# Side-chain changes in a minibinder for a Fagales pectinesterase inhibitor domain

The target was a pectinesterase inhibitor domain-containing protein from Fagales, possibly a single domain of it: MAFKHYNFFSLVFLATTTILLAGHSHGRAIVMDPNDLCKNADNKQFCQAIVSNLTDPHDAMVSAIHKLVYASKNAKKLALKEGNSEEIDVCIENFEESIDNLKSGLDGLEGHDLPTLNINLSAALTNYVTCDDAFSESGKTNPLAETDAFLEEMASNCLYLSTIIH

The starting design was a helical minibinder of 68 residues: MMEEVKKEMSKAIKEYAKKGDDQEAAANLKKIRNDAYDKYKKGEISEEEFLRIARLVSTAQLLFLGEE

All structures here were predicted, and each outcome reflects a computed score of the interface, not a measurement.

## The site

The binder's third helix lay across a mostly helical surface. Binder Leu56, Thr59, Ala60 and Leu63, joined by Ile13 from the first helix, gathered around target Phe150. Nearby, binder Arg52 and Arg55 formed salt bridges with target Glu146 and Glu82, respectively.

Each candidate was made from, and compared with, the best design up to that point, called the parent sequence.

## R55A

Predicted affinity fell sharply with R55A, and the change was dropped. Binder Arg55 had rested against target Leu78, paired with Glu82 and donated a hydrogen bond to the backbone of Pro143. Alanine lacks the reach, charge and donor groups for this, which probably explains why the candidate could not be placed reliably.

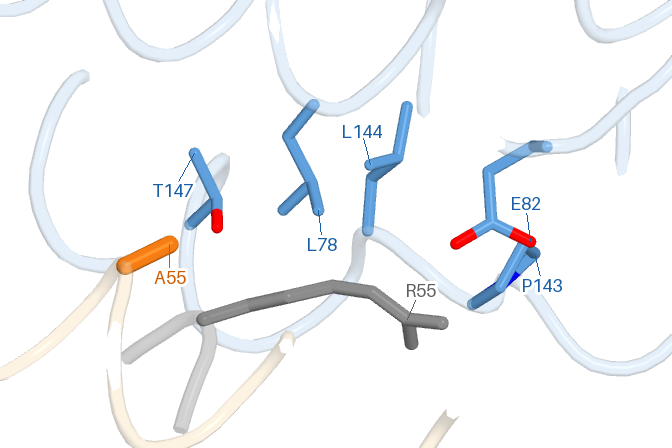
R55A beside target Leu78, Glu82 and Pro143, with the old side chain gray, the new one orange and target residues blue. In every panel, a dashed line is a polar contact in that particular model; the text counts only contacts that most of the models share.

## K18E

The K18E candidate was superior by the score and became the parent sequence. Neither lysine nor glutamate at this first-helix position kept a consistent contact with the target. Reversing a charge can affect helix stability or longer-range electrostatics, but the contacts did not explain the gain.

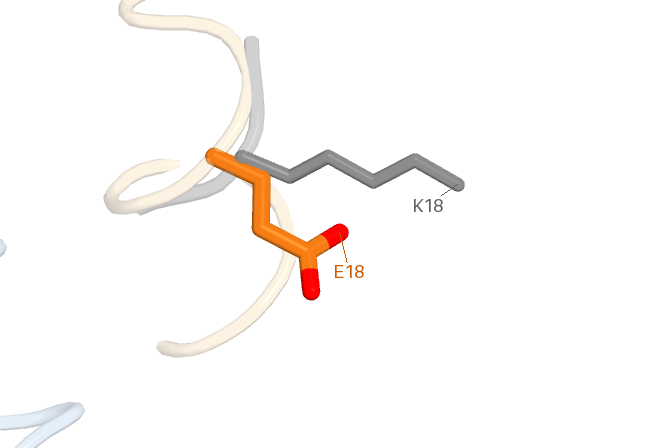
K18E, with no target residue near enough to be drawn.

## L56S+T59I

L56S+T59I was computed to be strongly unfavorable and was discarded. Binder Leu56 had touched target Glu146 and Phe150, while binder Thr59 had met Phe150 and hydrogen-bonded to target Thr147. No dependable complex emerged afterward. Serine removed hydrophobic surface and isoleucine removed a hydroxyl, so either change could have been responsible.

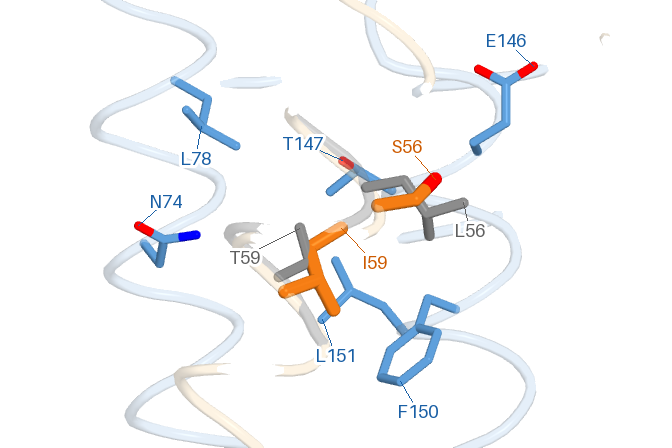
L56S+T59I laid onto the parent's pose, near target Glu146, Thr147 and Phe150.

## R55A with Glu18 present

On the parent carrying K18E, R55A again lowered predicted affinity steeply and was not kept. Without the arginine's links to target Leu78, Glu82 and Pro143, the binder's placement was once more uncertain. Binder Glu18 evidently did not compensate.

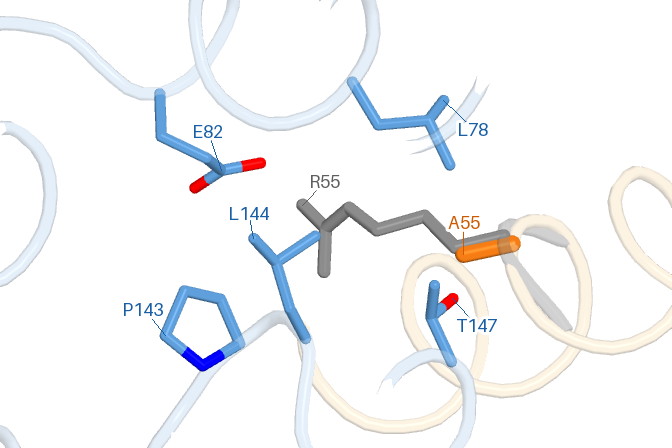
R55A overlaid on the parent's pose, with target Leu78, Glu82 and Pro143.

## S58N+L62F

S58N+L62F was far inferior by the score, so the parent stayed. Binder Ser58 had hydrogen-bonded to target Asn74, and binder Leu62 had lain against target Ala71 and Asn74. The candidate adopted a different pose, where Asn58 had no lasting partner and Phe62 touched target Asn74, Lys77 and Leu78, with a backbone hydrogen bond to Asn74. The larger side chains may have fitted the original arrangement poorly, though their effects were not separated.

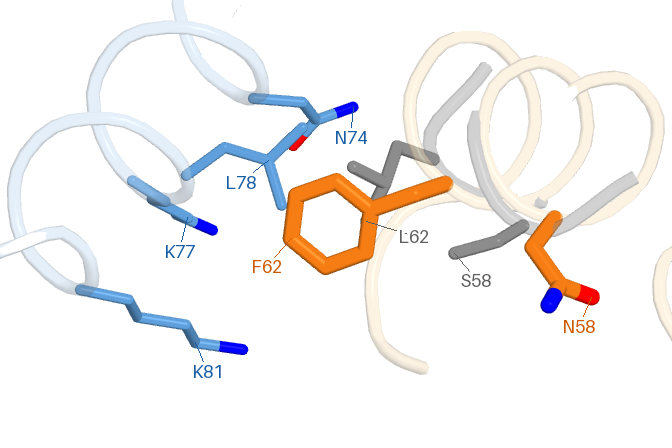
S58N+L62F near target Asn74, Lys77 and Leu78, with the old binder laid onto the new pose.

## A17H

A17H brought a large fall in predicted affinity and was rejected. Ala17, on the binder's first helix, had sat against target Gln48. With histidine there was no convincing pose, suggesting too little room for a ring where a methyl group had fitted.

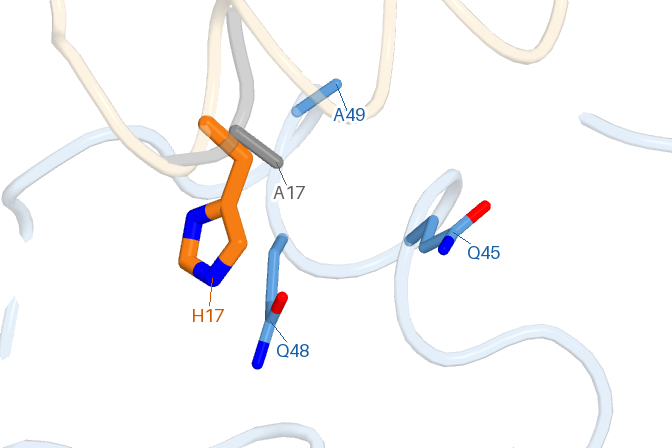
A17H superimposed on the parent's pose, beside target Gln45, Gln48 and Ala49.

## L56D

The computed effect of L56D was very unfavorable, and leucine was retained. Its contacts with target Glu146 and Phe150 gave way to an unresolved binding mode. Aspartate would put a negative charge beside that glutamate and offer little nonpolar surface to the aromatic ring, both plausible costs.

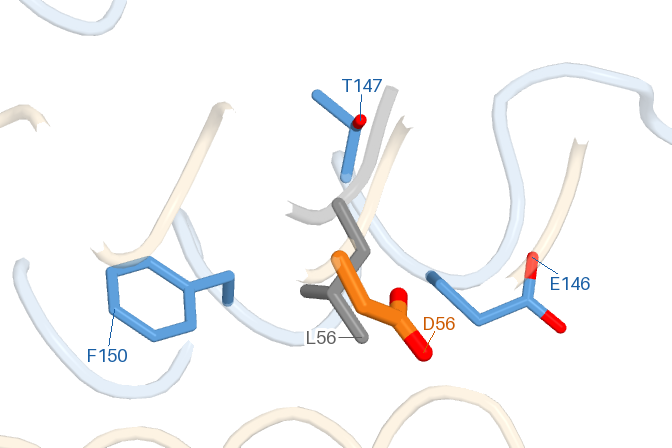
L56D on the parent's pose, near target Glu146, Thr147 and Phe150.

## R52N+A60L

With R52N+A60L, predicted affinity dropped greatly, and neither change was kept. Binder Arg52 had formed a salt bridge with target Glu146, and binder Ala60 had touched target Phe150. The candidate had no trustworthy placement. Neutral asparagine could not preserve the ion pair, and leucine may have crowded the ring, but their shares of the loss were unknown.

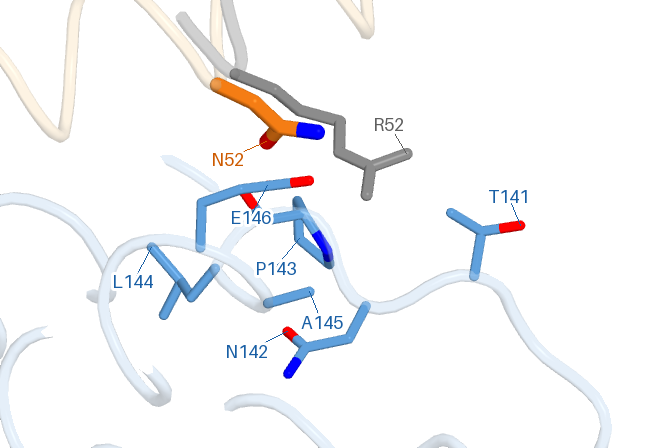
R52N laid onto the parent's pose, beside the target stretch from Thr141 to Glu146.

## R55M

R55M proved much inferior by the score and was set aside. Methionine could in principle cover target Leu78 as arginine had, but it could not replace the bonds to Glu82 and Pro143, and no reliable complex resulted. Together with the alanine results, this suggested that arginine's charged tip mattered, beyond its length.

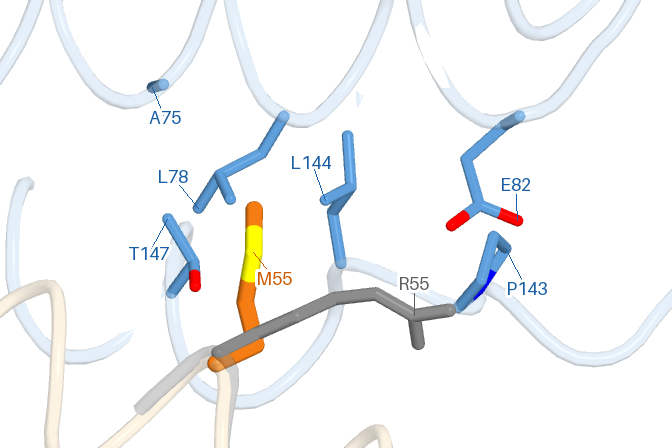
R55M overlaid on the parent's pose, among target Leu78, Glu82 and Pro143.

## A60W

A60W was computed to be highly unfavorable, leaving the parent unchanged. Binder Ala60 had fitted against target Phe150, whereas the tryptophan candidate could not be positioned with confidence. The bulky indole probably kept the helix from approaching closely.

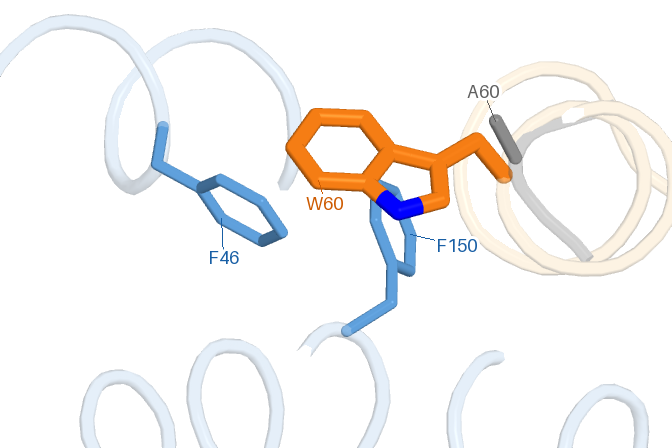
A60W on the parent's pose, with target Phe46 and Phe150.

## A25L+L62S

Predicted affinity rose with A25L+L62S, and both changes joined K18E in the parent sequence. Position 25, on the binder's second helix, had no persistent target contact before or after. Binder Leu62 had touched target Ala71 and Asn74, while Ser62 touched Tyr70 and Asn74.

The neighbors shifted too. Binder Leu63 gained target Ala71 and Met154 but lost Ala49 and its backbone hydrogen bond to Lys67. Target Phe46 now met binder Phe64 and lost binder Ile13. A smaller residue at 62 may have let the helix settle differently, while Leu25 may have affected the fold; neither was tested alone.

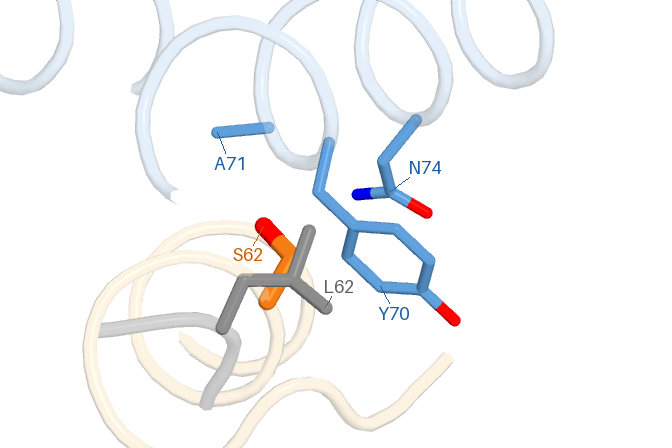
L62S beside target Tyr70, Ala71 and Asn74.

## L56K

L56K left the candidate far inferior by the score, and it was dropped. Lysine might have paired with target Glu146, but the pose became uncertain once leucine's contacts with Glu146 and Phe150 were given up. Since both charges fared badly here, nonpolar packing against Phe150 seemed the likelier requirement.

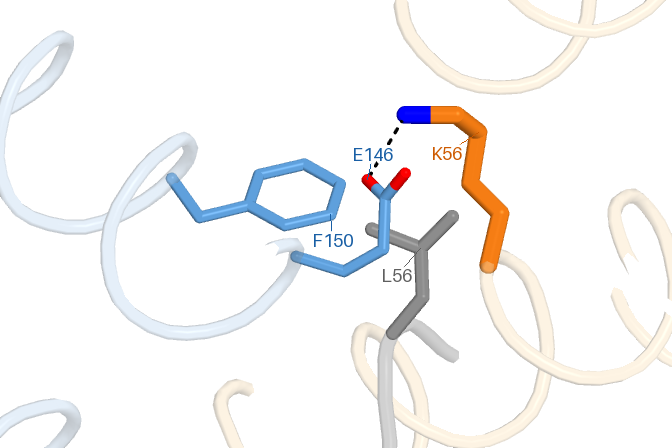
L56K next to target Glu146 and Phe150.

## L63W

A steep fall in predicted affinity followed L63W, so Leu63 stayed. The leucine had touched target Phe46, Lys67, Ala71, Phe150 and Met154. Tryptophan kept all but Phe46 and added target Ile50, Ala64 and Leu68. Binder Ile13 also regained Phe46, and binder Ser62 hydrogen-bonded to the backbone of target Tyr70.

However, binder Met9 and Ile13 lost target Phe150, and binder Tyr16 lost target Ala49. The large ring may have gained its local contacts at the expense of the first helix's fit.

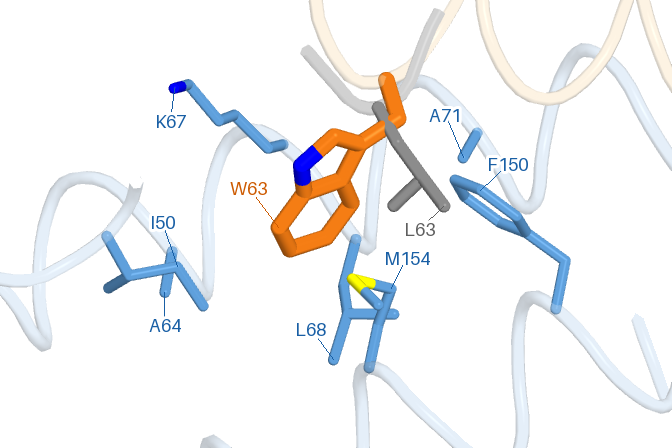
L63W among target Ile50, Lys67, Leu68, Phe150 and Met154.

## S62I

S62I was computed to be markedly unfavorable and was not carried forward. Isoleucine kept serine's contacts with target Tyr70 and Asn74 and added Ala71, but binder Gly66 lost its backbone hydrogen bond to Tyr70. Branching close to the backbone may have displaced the helix end, although such modest differences hardly explained so large a loss.

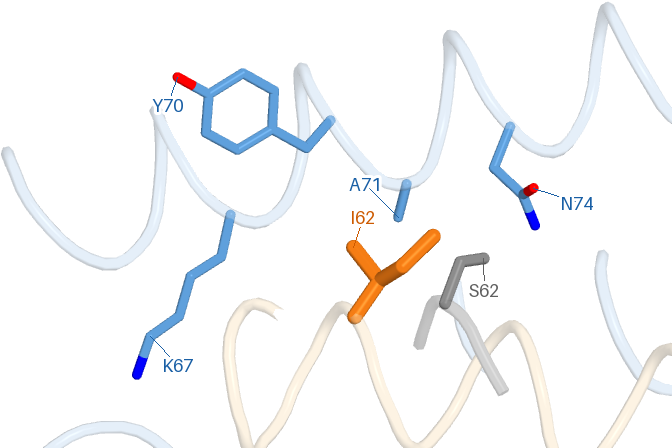
S62I with target Lys67, Tyr70, Ala71 and Asn74.

## S58K

Predicted affinity fell heavily with S58K, and the parent stood. Binder Ser58 had hydrogen-bonded to target Asn74, whereas the lysine candidate lacked a credible pose. A short hydroxyl side chain seemed to suit this spot, consistent with the earlier loss of that bond in the Asn58 candidate.

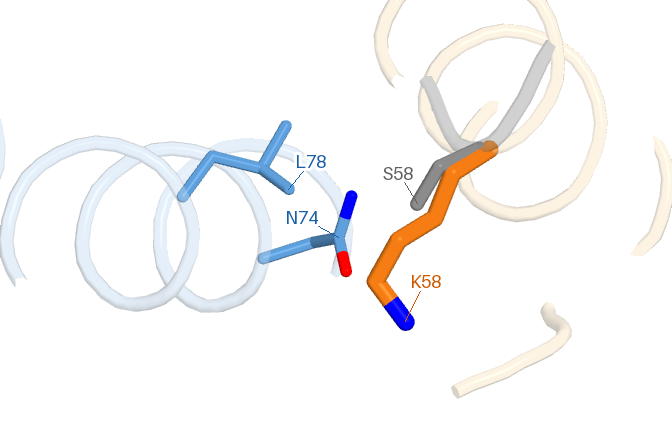
S58K superimposed on the parent's pose, near target Asn74 and Leu78.

## R52L+A60M

By the score, R52L+A60M was greatly inferior, and it was discarded. Leucine could not reproduce the salt bridge to target Glu146, and methionine added bulk where alanine had met target Phe150. No secure placement was found. Once again, the cost of losing binder Arg52 could not be separated from that of enlarging position 60.

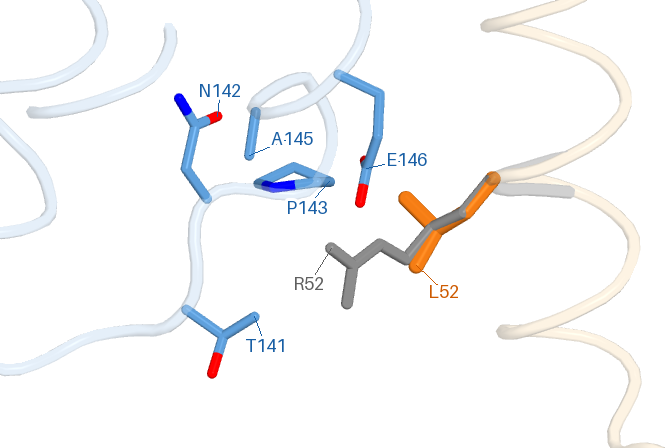
R52L on the parent's pose, near target Asn142, Pro143 and Glu146.

## F64N

F64N was computed to be favorable and entered the parent sequence. Binder Phe64 had touched target Phe46, Ala49 and Ile50, while Asn64 made no sustained contact. Elsewhere, binder Ile13 recovered target Phe46, binder Leu63 recovered its backbone hydrogen bond to Lys67, and binder Leu65 reached Tyr70. Binder Met9 lost target Phe150, and binder Ser62 lost Tyr70 and Asn74. Removing the ring may have let its neighbors seat better, so a contact alone was a poor guide to a residue's value.

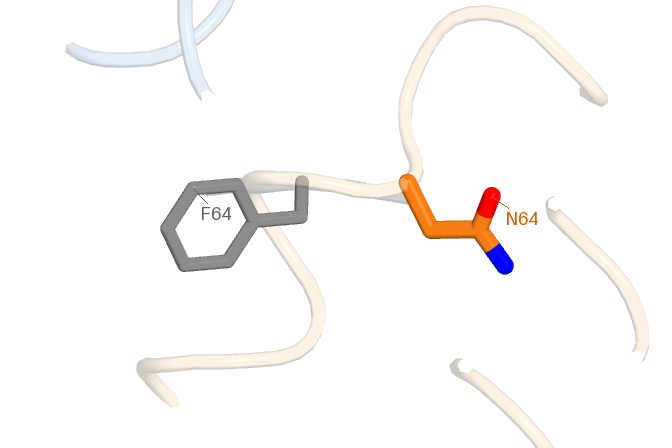
F64N with the old binder laid onto the new pose and no target residue close enough to draw.

## Y16L+S62N

Y16L+S62N sent predicted affinity sharply down and was rejected. In the parent, binder Tyr16 had rested on target Ala49 and binder Ser62 on target Ala71. The candidate's binding mode was unclear. Loss of the aromatic ring, extra bulk at 62, or both could have been the cause.

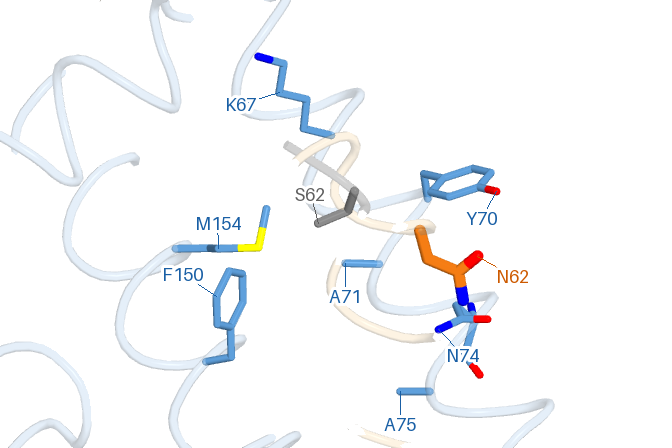
S62N overlaid on the parent's pose, beside target Tyr70, Ala71 and Asn74.

## A60R

The A60R candidate was far inferior by the score and was not retained. A long, charged side chain replaced the methyl group against target Phe150, and no dependable pose remained. Every larger residue tried at 60, alone or with another change, accompanied a large loss, which pointed to limited space.

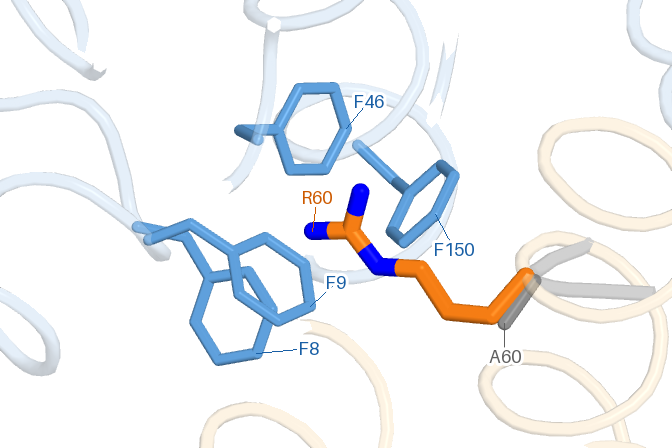
A60R laid onto the parent's pose, with target Phe8, Phe9, Phe46 and Phe150.

## The best design

The best design overall carried K18E+A25L+L62S+F64N: MMEEVKKEMSKAIKEYAEKGDDQELAANLKKIRNDAYDKYKKGEISEEEFLRIARLVSTAQSLNLGEE

Its predicted affinity was far above that of the start, and its interface was modelled with confidence.

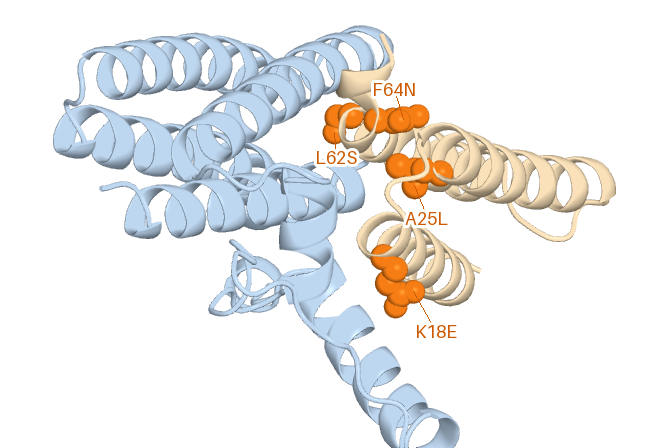
The whole final complex, with the target pale blue, the binder pale orange and the side chains of K18E+A25L+L62S+F64N as orange spheres.

## What this target wants from a binder

The predictions favored a close, largely nonpolar fit around target Phe150, made by binder Ile13, Leu56, Thr59, Ala60 and Leu63. Leucine suited 56 and 63, while the small alanine suited 60 and also 17.

Around this core, they favored binder Arg55 reaching target Glu82 and the Pro143 backbone, and binder Ser58 bonding to target Asn74. The links from binder Arg52 to target Glu146 and from binder Thr59 to target Thr147 also persisted, although neither was tested alone. Serine did best at binder position 62, and asparagine was preferred to phenylalanine at 64. Binder Glu18 helped for reasons the contacts did not show, and Leu25's contribution was unknown.

By these predictions, the things to avoid in the binder were a charge at 56, loss of the arginine at 55, and added bulk at 17, 58, 60, 62 or 63, even where a larger side chain touched more of the target.